# Substitutions in a nanobody against a GAK system XXXCH domain

The surface this nanobody covers is built from helices, where acidic side chains lie among leucines, glutamines and a phenylalanine. It belongs to a GAK system XXXCH domain-containing protein from Desulfonatronovibrio, of which the sequence below may be one domain.

Target: MDFKTLKSELEKVYANISQQIDNNSMPEVQSLQEFTRLSRMMPMLAEDEWIGEAEDFAHLATQLLQAAKKNDFKTVVQLADSLDDAQRFCHKTFR

Starting nanobody: QVQLQESGGGLVQAGGSLRLSCAASGNTSIIYVMGWYRQAPGKEREFVAAINRRGSTEYADSVKGRFTISRDNAKNTVYLQMNSLKPEDTAVYYCASGSRRYWGQGTQVTVSS

Co-folded model of the target and the binder:
Amino acid sequence: MDFKTLKSELEKVYANISQQIDNNSMPEVQSLQEFTRLSRMMPMLAEDEWIGEAEDFAHLATQLLQAAKKNDFKTVVQLADSLDDAQRFCHKTFR
Amino acid sequence: QVQLQESGGGLVQAGGSLRLSCAASGNTSIIYVMGWYRQAPGKEREFVAAINRRGSTEYADSVKGRFTISRDNAKNTVYLQMNSLKPEDTAVYYCASGSRRYWGQGTQVTVSS
Repeated sequence: MDFKTLKSELEKVYANISQQIDNNSMPEVQSLQEFTRLSRMMPMLAEDEWIGEAEDFAHLATQLLQAAKKNDFKTVVQLADSLDDAQRFCHKTFR
Repeated sequence: QVQLQESGGGLVQAGGSLRLSCAASGNTSIIYVMGWYRQAPGKEREFVAAINRRGSTEYADSVKGRFTISRDNAKNTVYLQMNSLKPEDTAVYYCASGSRRYWGQGTQVTVSS
């Protein structure tokens, strides 16, 4: 999978997850598993100047999945906020 | 729950400098970005500067080159060094953590001509 395809798929999966959280619904674990899988691929395709941000994003995605498995919606909402912020700083991840 | 406390606001002459501080407390382990927004009378709140946990920064065009955001991870505190202040910088400055959820109470910065 090339970077452009990975970025597109990651954006689609995250948009669905974010919409569910904005509607006060817990995202499906299967969607979060896919999001985490795609997020972990980004550091492998990252350039040196943003590989650290890609790793941070993947770590946040893992925390989101873990919080959802614990049915901890408050933490899920907070982590979505952090992922939105990380997305803004990591333009190459979502551009 | 995250709590944000701003300090360092005040009255300063145009061309002067001021340093704002924002201390974060509570569940800070999930915070990735901290930053500053400002709201002048009769205007909407606008972005000023942000810094992520790795030290990467972003600035609004209107403050670039004059303001510097920095972070002390050991203290969970961010700073905004504001140099070459202009009357247009007069506003309430809010510390923010996360784009959606956490704001401080604000600190007034007034720049007189």

All structures and binding effects here are model predictions, and experiments might show something different. Numbering runs sequentially along each chain, without an antibody scheme. Each mutant is built on the running best, initially the starting nanobody, and compared with it. Substituted residues are always the binder's.

## Y32E + S99N

Y32 in CDR1 hydrogen-bonds to target D56 and rests against D56, L60 and A86. The backbone of S99 in CDR3 bonds to target D85.

Taken as a pair, these substitutions appear to strongly disfavor predicted binding. No reliable pose emerges. Glutamate probably suits this spot poorly, replacing a ring with negative charge beside an aspartate.

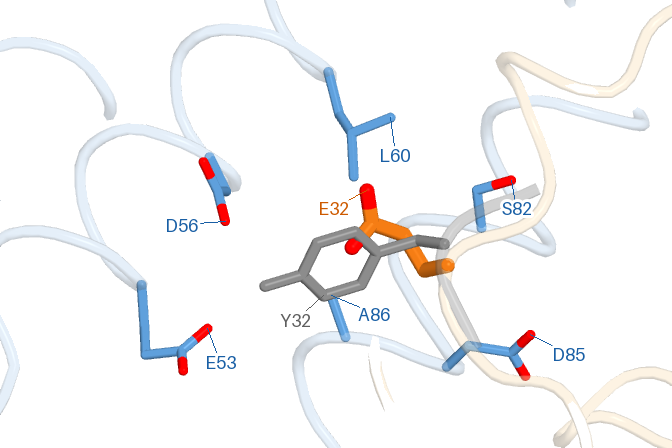
Y32E near target D56, L60 and A86, with old side chains gray, new ones orange and target residues blue. Each close-up shows one of several predicted models, with close polar atoms joined by dashes; the discussion ignores those that don't recur across predictions.

## V33F + R100G

V33 in CDR1 sits against target D85 and F89, while R100 in CDR3 has no consistent contact.

Incorporating both is expected to reduce affinity sharply. The mutant has no dependable placement. Phenylalanine may be too bulky here, or glycine may loosen CDR3.

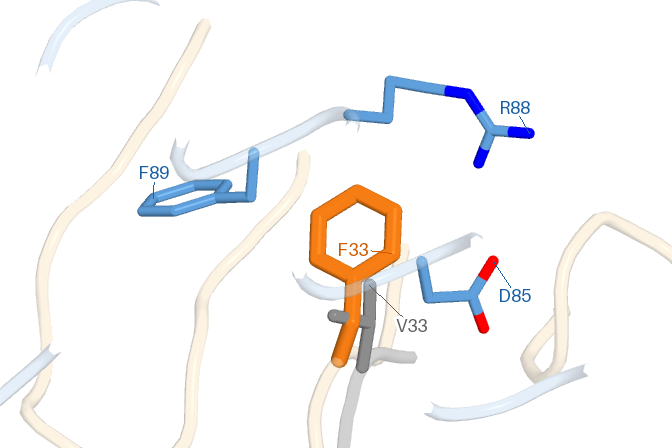
V33F beside target D85, R88 and F89.

## R54Y + E58Q

In CDR2, R54 forms a salt bridge with target D56 and bonds to the backbone of G52. E58 pairs with target R88 and leans on F89.

The predicted change in binding is a large decrease, and the pose becomes uncertain. Both substitutions remove a charge that complements the target, a likely explanation.

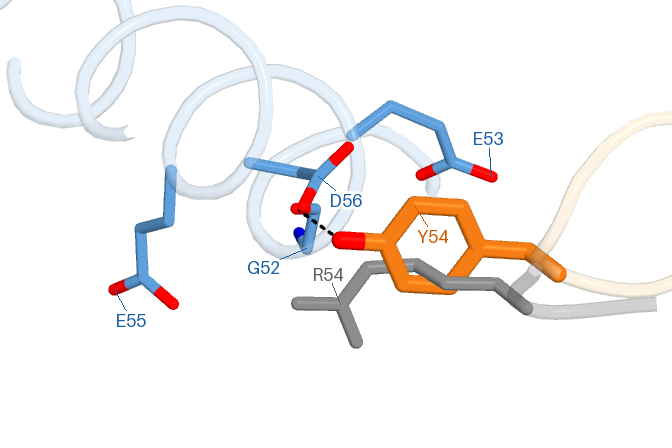
R54Y near target G52, E53 and D56.

## Y32T + Y102F

Y32 spans target D56, L60 and A86. Y102 in CDR3 lies against target Q78 and hydrogen-bonds to it.

Computed binding strength seems far lower than for the running best, with no trustworthy pose. Threonine is probably too short to replace tyrosine, and phenylalanine lacks the hydroxyl for bonding to Q78.

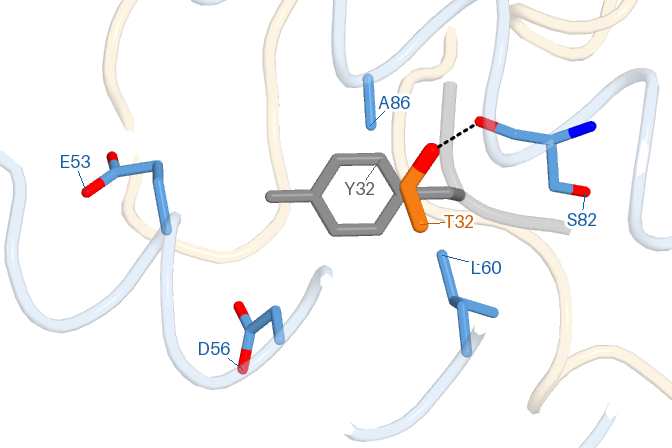
Y32T near target D56, L60 and A86.

## S29D + I30V

In CDR1, S29 has no lasting contact. I30 nestles against target Q78 and L79, its backbone bonded to S82.

Together, these appear to favor predicted binding, and the mutant becomes the running best. V30 keeps the isoleucine's contacts, while D29 just grazes target Q63. So small a difference does not clearly explain the gain.

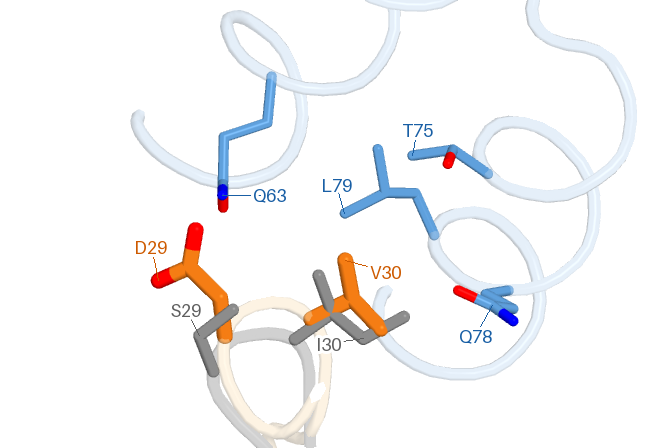
S29D and I30V near target Q63, Q78 and L79.

## Y32F + S97A

Y32 now touches target S82 as well as D56, L60 and A86. S97 in CDR3 makes no regular contact.

Incorporating these is predicted to cut affinity steeply. No convincing pose is found. Phenylalanine keeps the ring but cannot hydrogen-bond to D56, suggesting that the hydroxyl matters, though S97A may contribute.

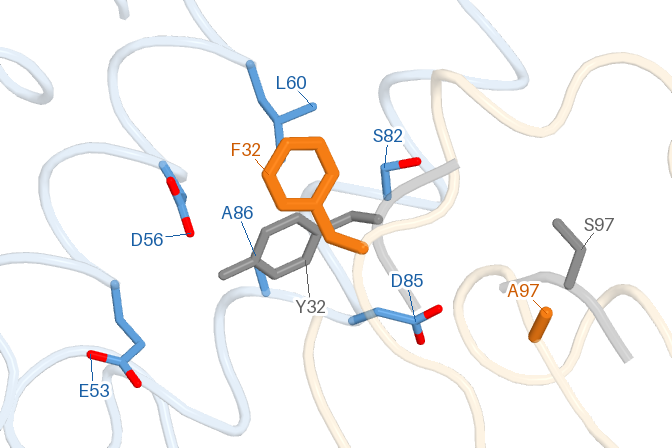
Y32F near target D56, L60, S82 and A86.

## V30I + N52T

V30 lies against target Q78 and L79, and N52 in CDR2 against target F89.

The modelled effect on binding is a decrease. Both new residues keep those contacts, but binder S56 loses touch with F89. Branched threonine may disturb CDR2, or valine may simply fit position 30 better.

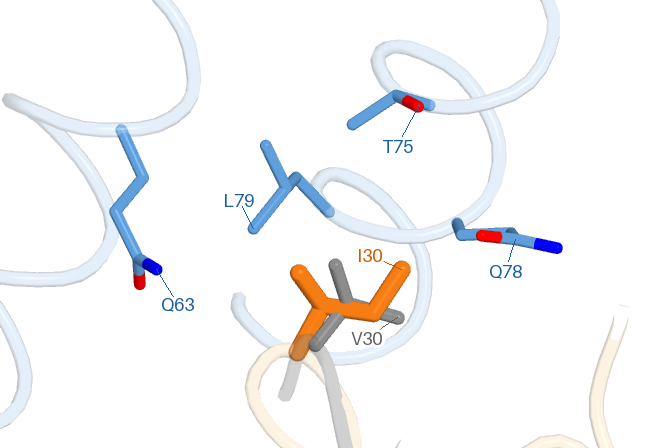
V30I near target Q78 and L79.

## I31F + Y32N

I31 in CDR1 only brushes target S82, while its neighbor Y32 bonds to target D56 and covers the patch around L60.

Predicted binding seems much weaker than for the running best. F31 still only skims S82, and N32 retains just L60. Binder R54 gains contact with target E53, but binder E58 loses its salt bridge to R88. Asparagine probably cannot supply tyrosine's reach or breadth.

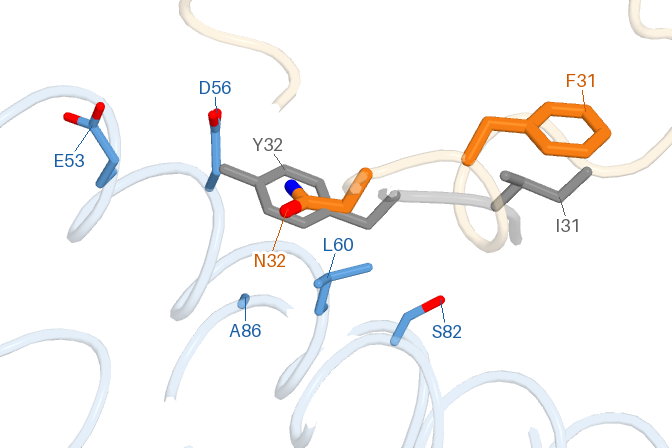
I31F and Y32N near target D56, L60 and S82.

## G35N + S56R

G35 in CDR1 has no stable contact. S56 in CDR2 hydrogen-bonds to target E53 and touches F89.

This pair appears to favor binding in the prediction and becomes the running best. N35 hydrogen-bonds to target R88. R56 forms salt bridges with target E49 and E53, bonds to the E49 backbone and still lies on F89, while binder R54 settles against E53 and D56. A long, positive side chain plausibly suits this acidic cluster, though either substitution could drive the gain.

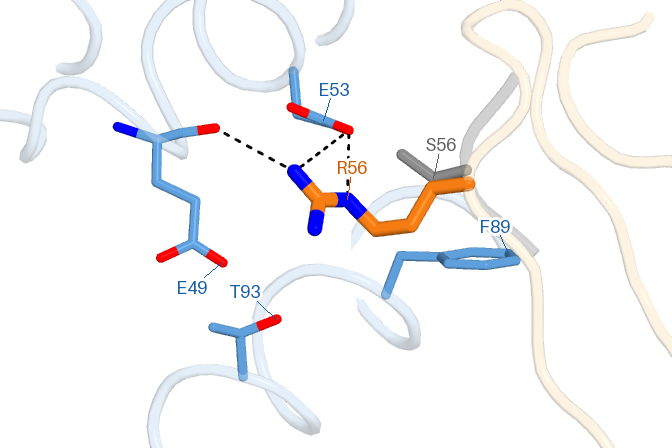
S56R near target E49, E53 and F89.

## R54I + R101L

R54 lies along target G52, E53 and D56, pairing with the aspartate. R101 in CDR3 rests on target V77.

Incorporating both is expected to lower affinity greatly. The complex has no well-defined pose. Isoleucine offers the acidic patch neither charge nor side-chain hydrogen bonds, a likely cost.

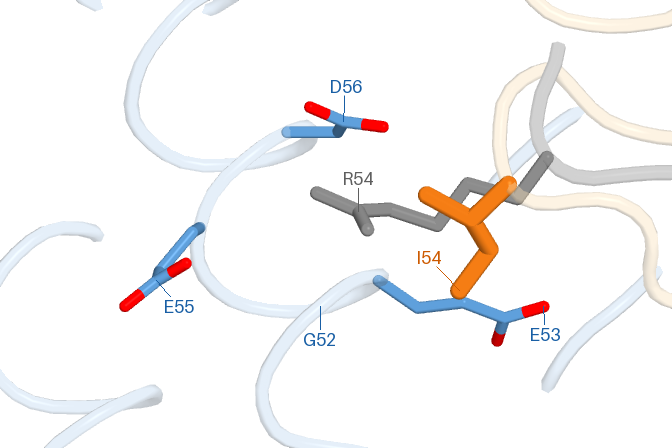
R54I near target G52, E53 and D56.

## R101S + Y102K

These CDR3 neighbors lie on one target helix, R101 against V77 and Y102 against Q78.

The computed change in binding is a large increase, making this the running best. The S101 backbone bonds to target D81, while K102 has no persistent contact. Nearby, the backbone of binder S97 bonds to Q78 and binder R100 takes over V77. The benefit may come from letting the loop settle differently against the helix.

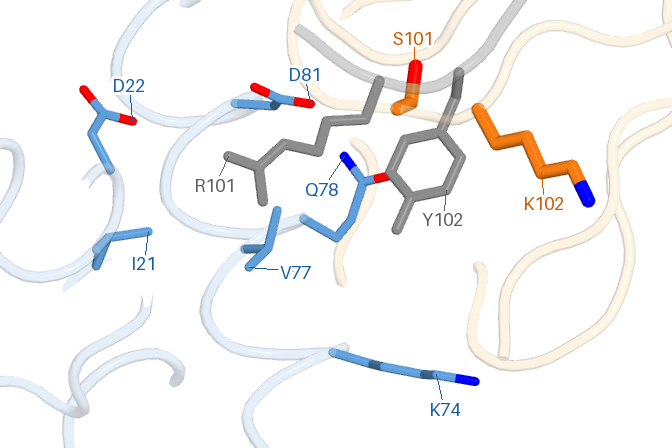
R101S and Y102K near target V77, Q78 and D81.

## N35R + I51V

N35 now hydrogen-bonds to both target D85 and R88. I51 in CDR2 makes only glancing contact with target F89.

Modelled binding seems weaker than for the running best. V51 stays marginal. R35 gains a salt bridge to D85 but brings positive charge close to R88, and binder R56 loses its bridge to E49. Neutral asparagine probably serves these oppositely charged neighbors better.

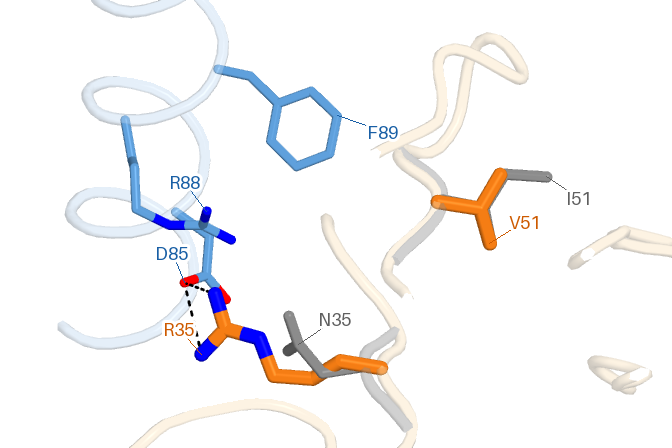
N35R and I51V near target D85, R88 and F89.

## N35G + S101R

N35 links target D85 and R88, and the S101 backbone bonds to target D81.

Taken together, these reversions appear to weigh heavily against predicted binding. G35 loses the asparagine's bonds. R101 pairs with target D22 and contacts V77 and D81, but binder S97 lets go of Q78, and binder R100 loses a hydrogen bond to target S18. The new salt bridge apparently cannot repay these losses.

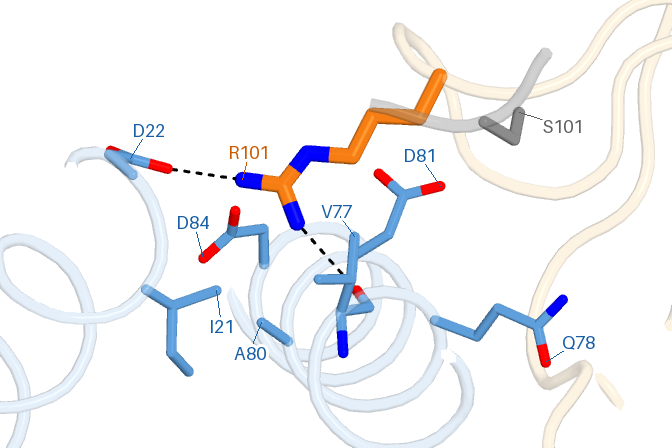
S101R near target D22, V77 and D81.

## R54L + R56L

R54 pairs with target D56. R56 pairs with target E49 and E53 and lies against W50 and F89.

Incorporating the leucines is predicted to reduce affinity markedly. L54 still touches G52 and E53, and L56 touches E53 and F89, but the salt bridges vanish, as does binder Y32's bond to D56. Nonpolar contact alone seems inadequate on this acidic surface.

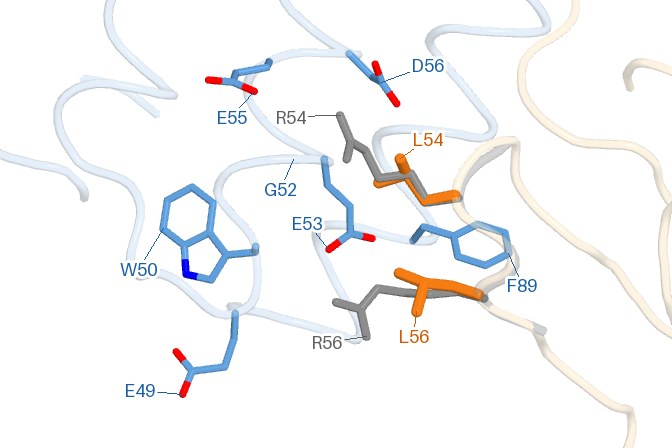
R54L and R56L near target E49, E53, D56 and F89.

## V33F + N35G

V33 sits against target D85 and F89, while N35 bonds to target D85 and R88.

The expected effect on binding is a large drop. F33 keeps valine's partners, but G35 makes no lasting contact. Binder A50 and N52 lose F89, and binder Y32 gains contact with D85 while losing its bond to D56. The larger ring may crowd its neighbors, compounding the loss of asparagine.

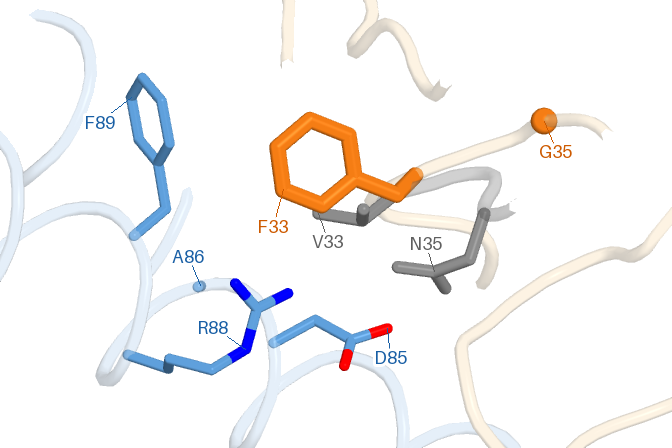
V33F and N35G near target D85, R88 and F89.

## V30T + Y32F

V30 touches target Q78 and L79, and Y32 hydrogen-bonds to target D56. Both backbones bond to target S82.

Predicted binding strength seems far below that of the running best. The backbone bonds survive, but T30 loses Q78. F32 keeps most of its packing without the D56 bond, and binder R54 no longer lies against D56. This again points toward the tyrosine hydroxyl, although polar threonine may also fit poorly beside L79.

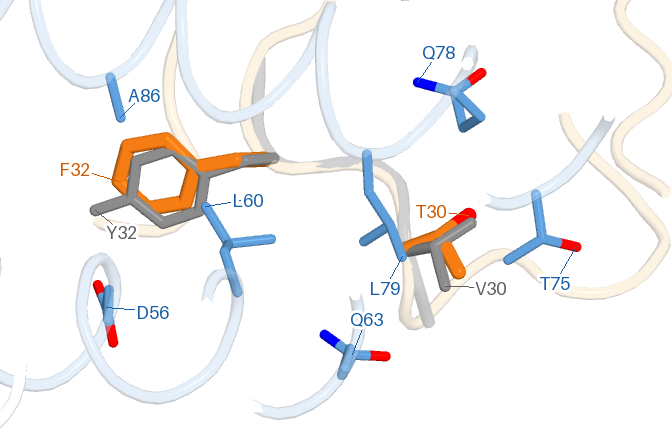
V30T and Y32F near target D56, L60, Q78 and L79.

## N35G + R56T

N35 bonds to target D85 and R88, while R56 reaches target E49, W50, E53 and F89.

As a pair, these appear to strongly disfavor computed binding. G35 has no steady partner, and T56 keeps only F89. Binder S99 gains bonds to target D81, but binder R100 loses S18, V77 and its D81 salt bridge. Shortening both side chains probably removes too many polar links.

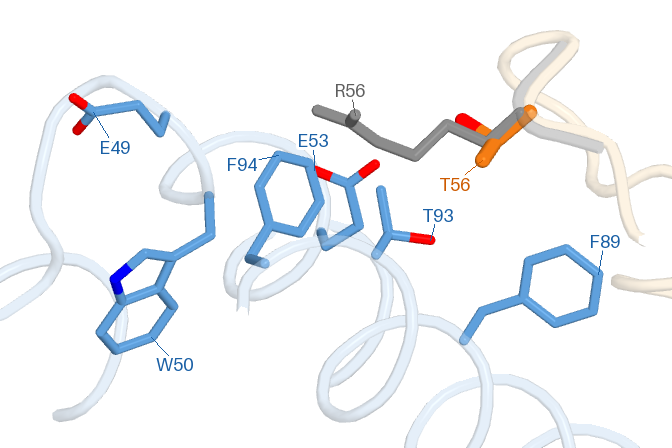
R56T near target E49, W50, E53 and F89.

## What this target wants from a binder

The best design carries S29D + I30V + G35N + S56R + R101S + Y102K. It is predicted to bind far better than the start, with a confidently modelled interface.

Final nanobody: QVQLQESGGGLVQAGGSLRLSCAASGNTDVIYVMNWYRQAPGKEREFVAAINRRGRTEYADSVKGRFTISRDNAKNTVYLQMNSLKPEDTAVYYCASGSRSKWGQGTQVTVSS

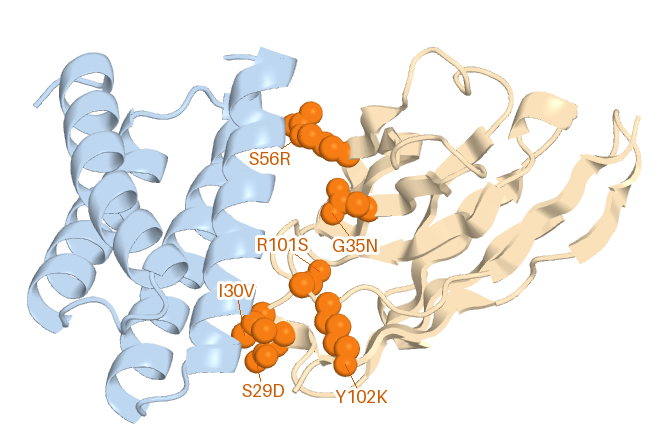
The final complex, with the target pale blue, the binder pale orange and side chains that differ from the start as orange spheres.

Every mutant changes a pair of residues, so individual preferences remain inferences. In CDR1, the predictions favor tyrosine at 32, with its ring on target L60 and A86 and its hydroxyl available to D56. They also favor compact valines at 30 and 33, and neutral asparagine at 35 between target D85 and R88.

In CDR2, they favor complementary charge: arginines at 54 and 56 facing target D56, E49 and E53, and glutamate at 58 facing R88. Binder V33, A50, N52, R56 and E58 gather around target F89.

In CDR3, they favor serine at 101 together with lysine at 102. In that arrangement, binder S97 bonds to target Q78, and binder R100 forms salt bridges with target D22, D81 and D84.

The predictions argue against replacing Y32, even with phenylalanine, and against removing the charge at 54 or 56. They also discourage a bulky ring at 33, and glycine or arginine at 35.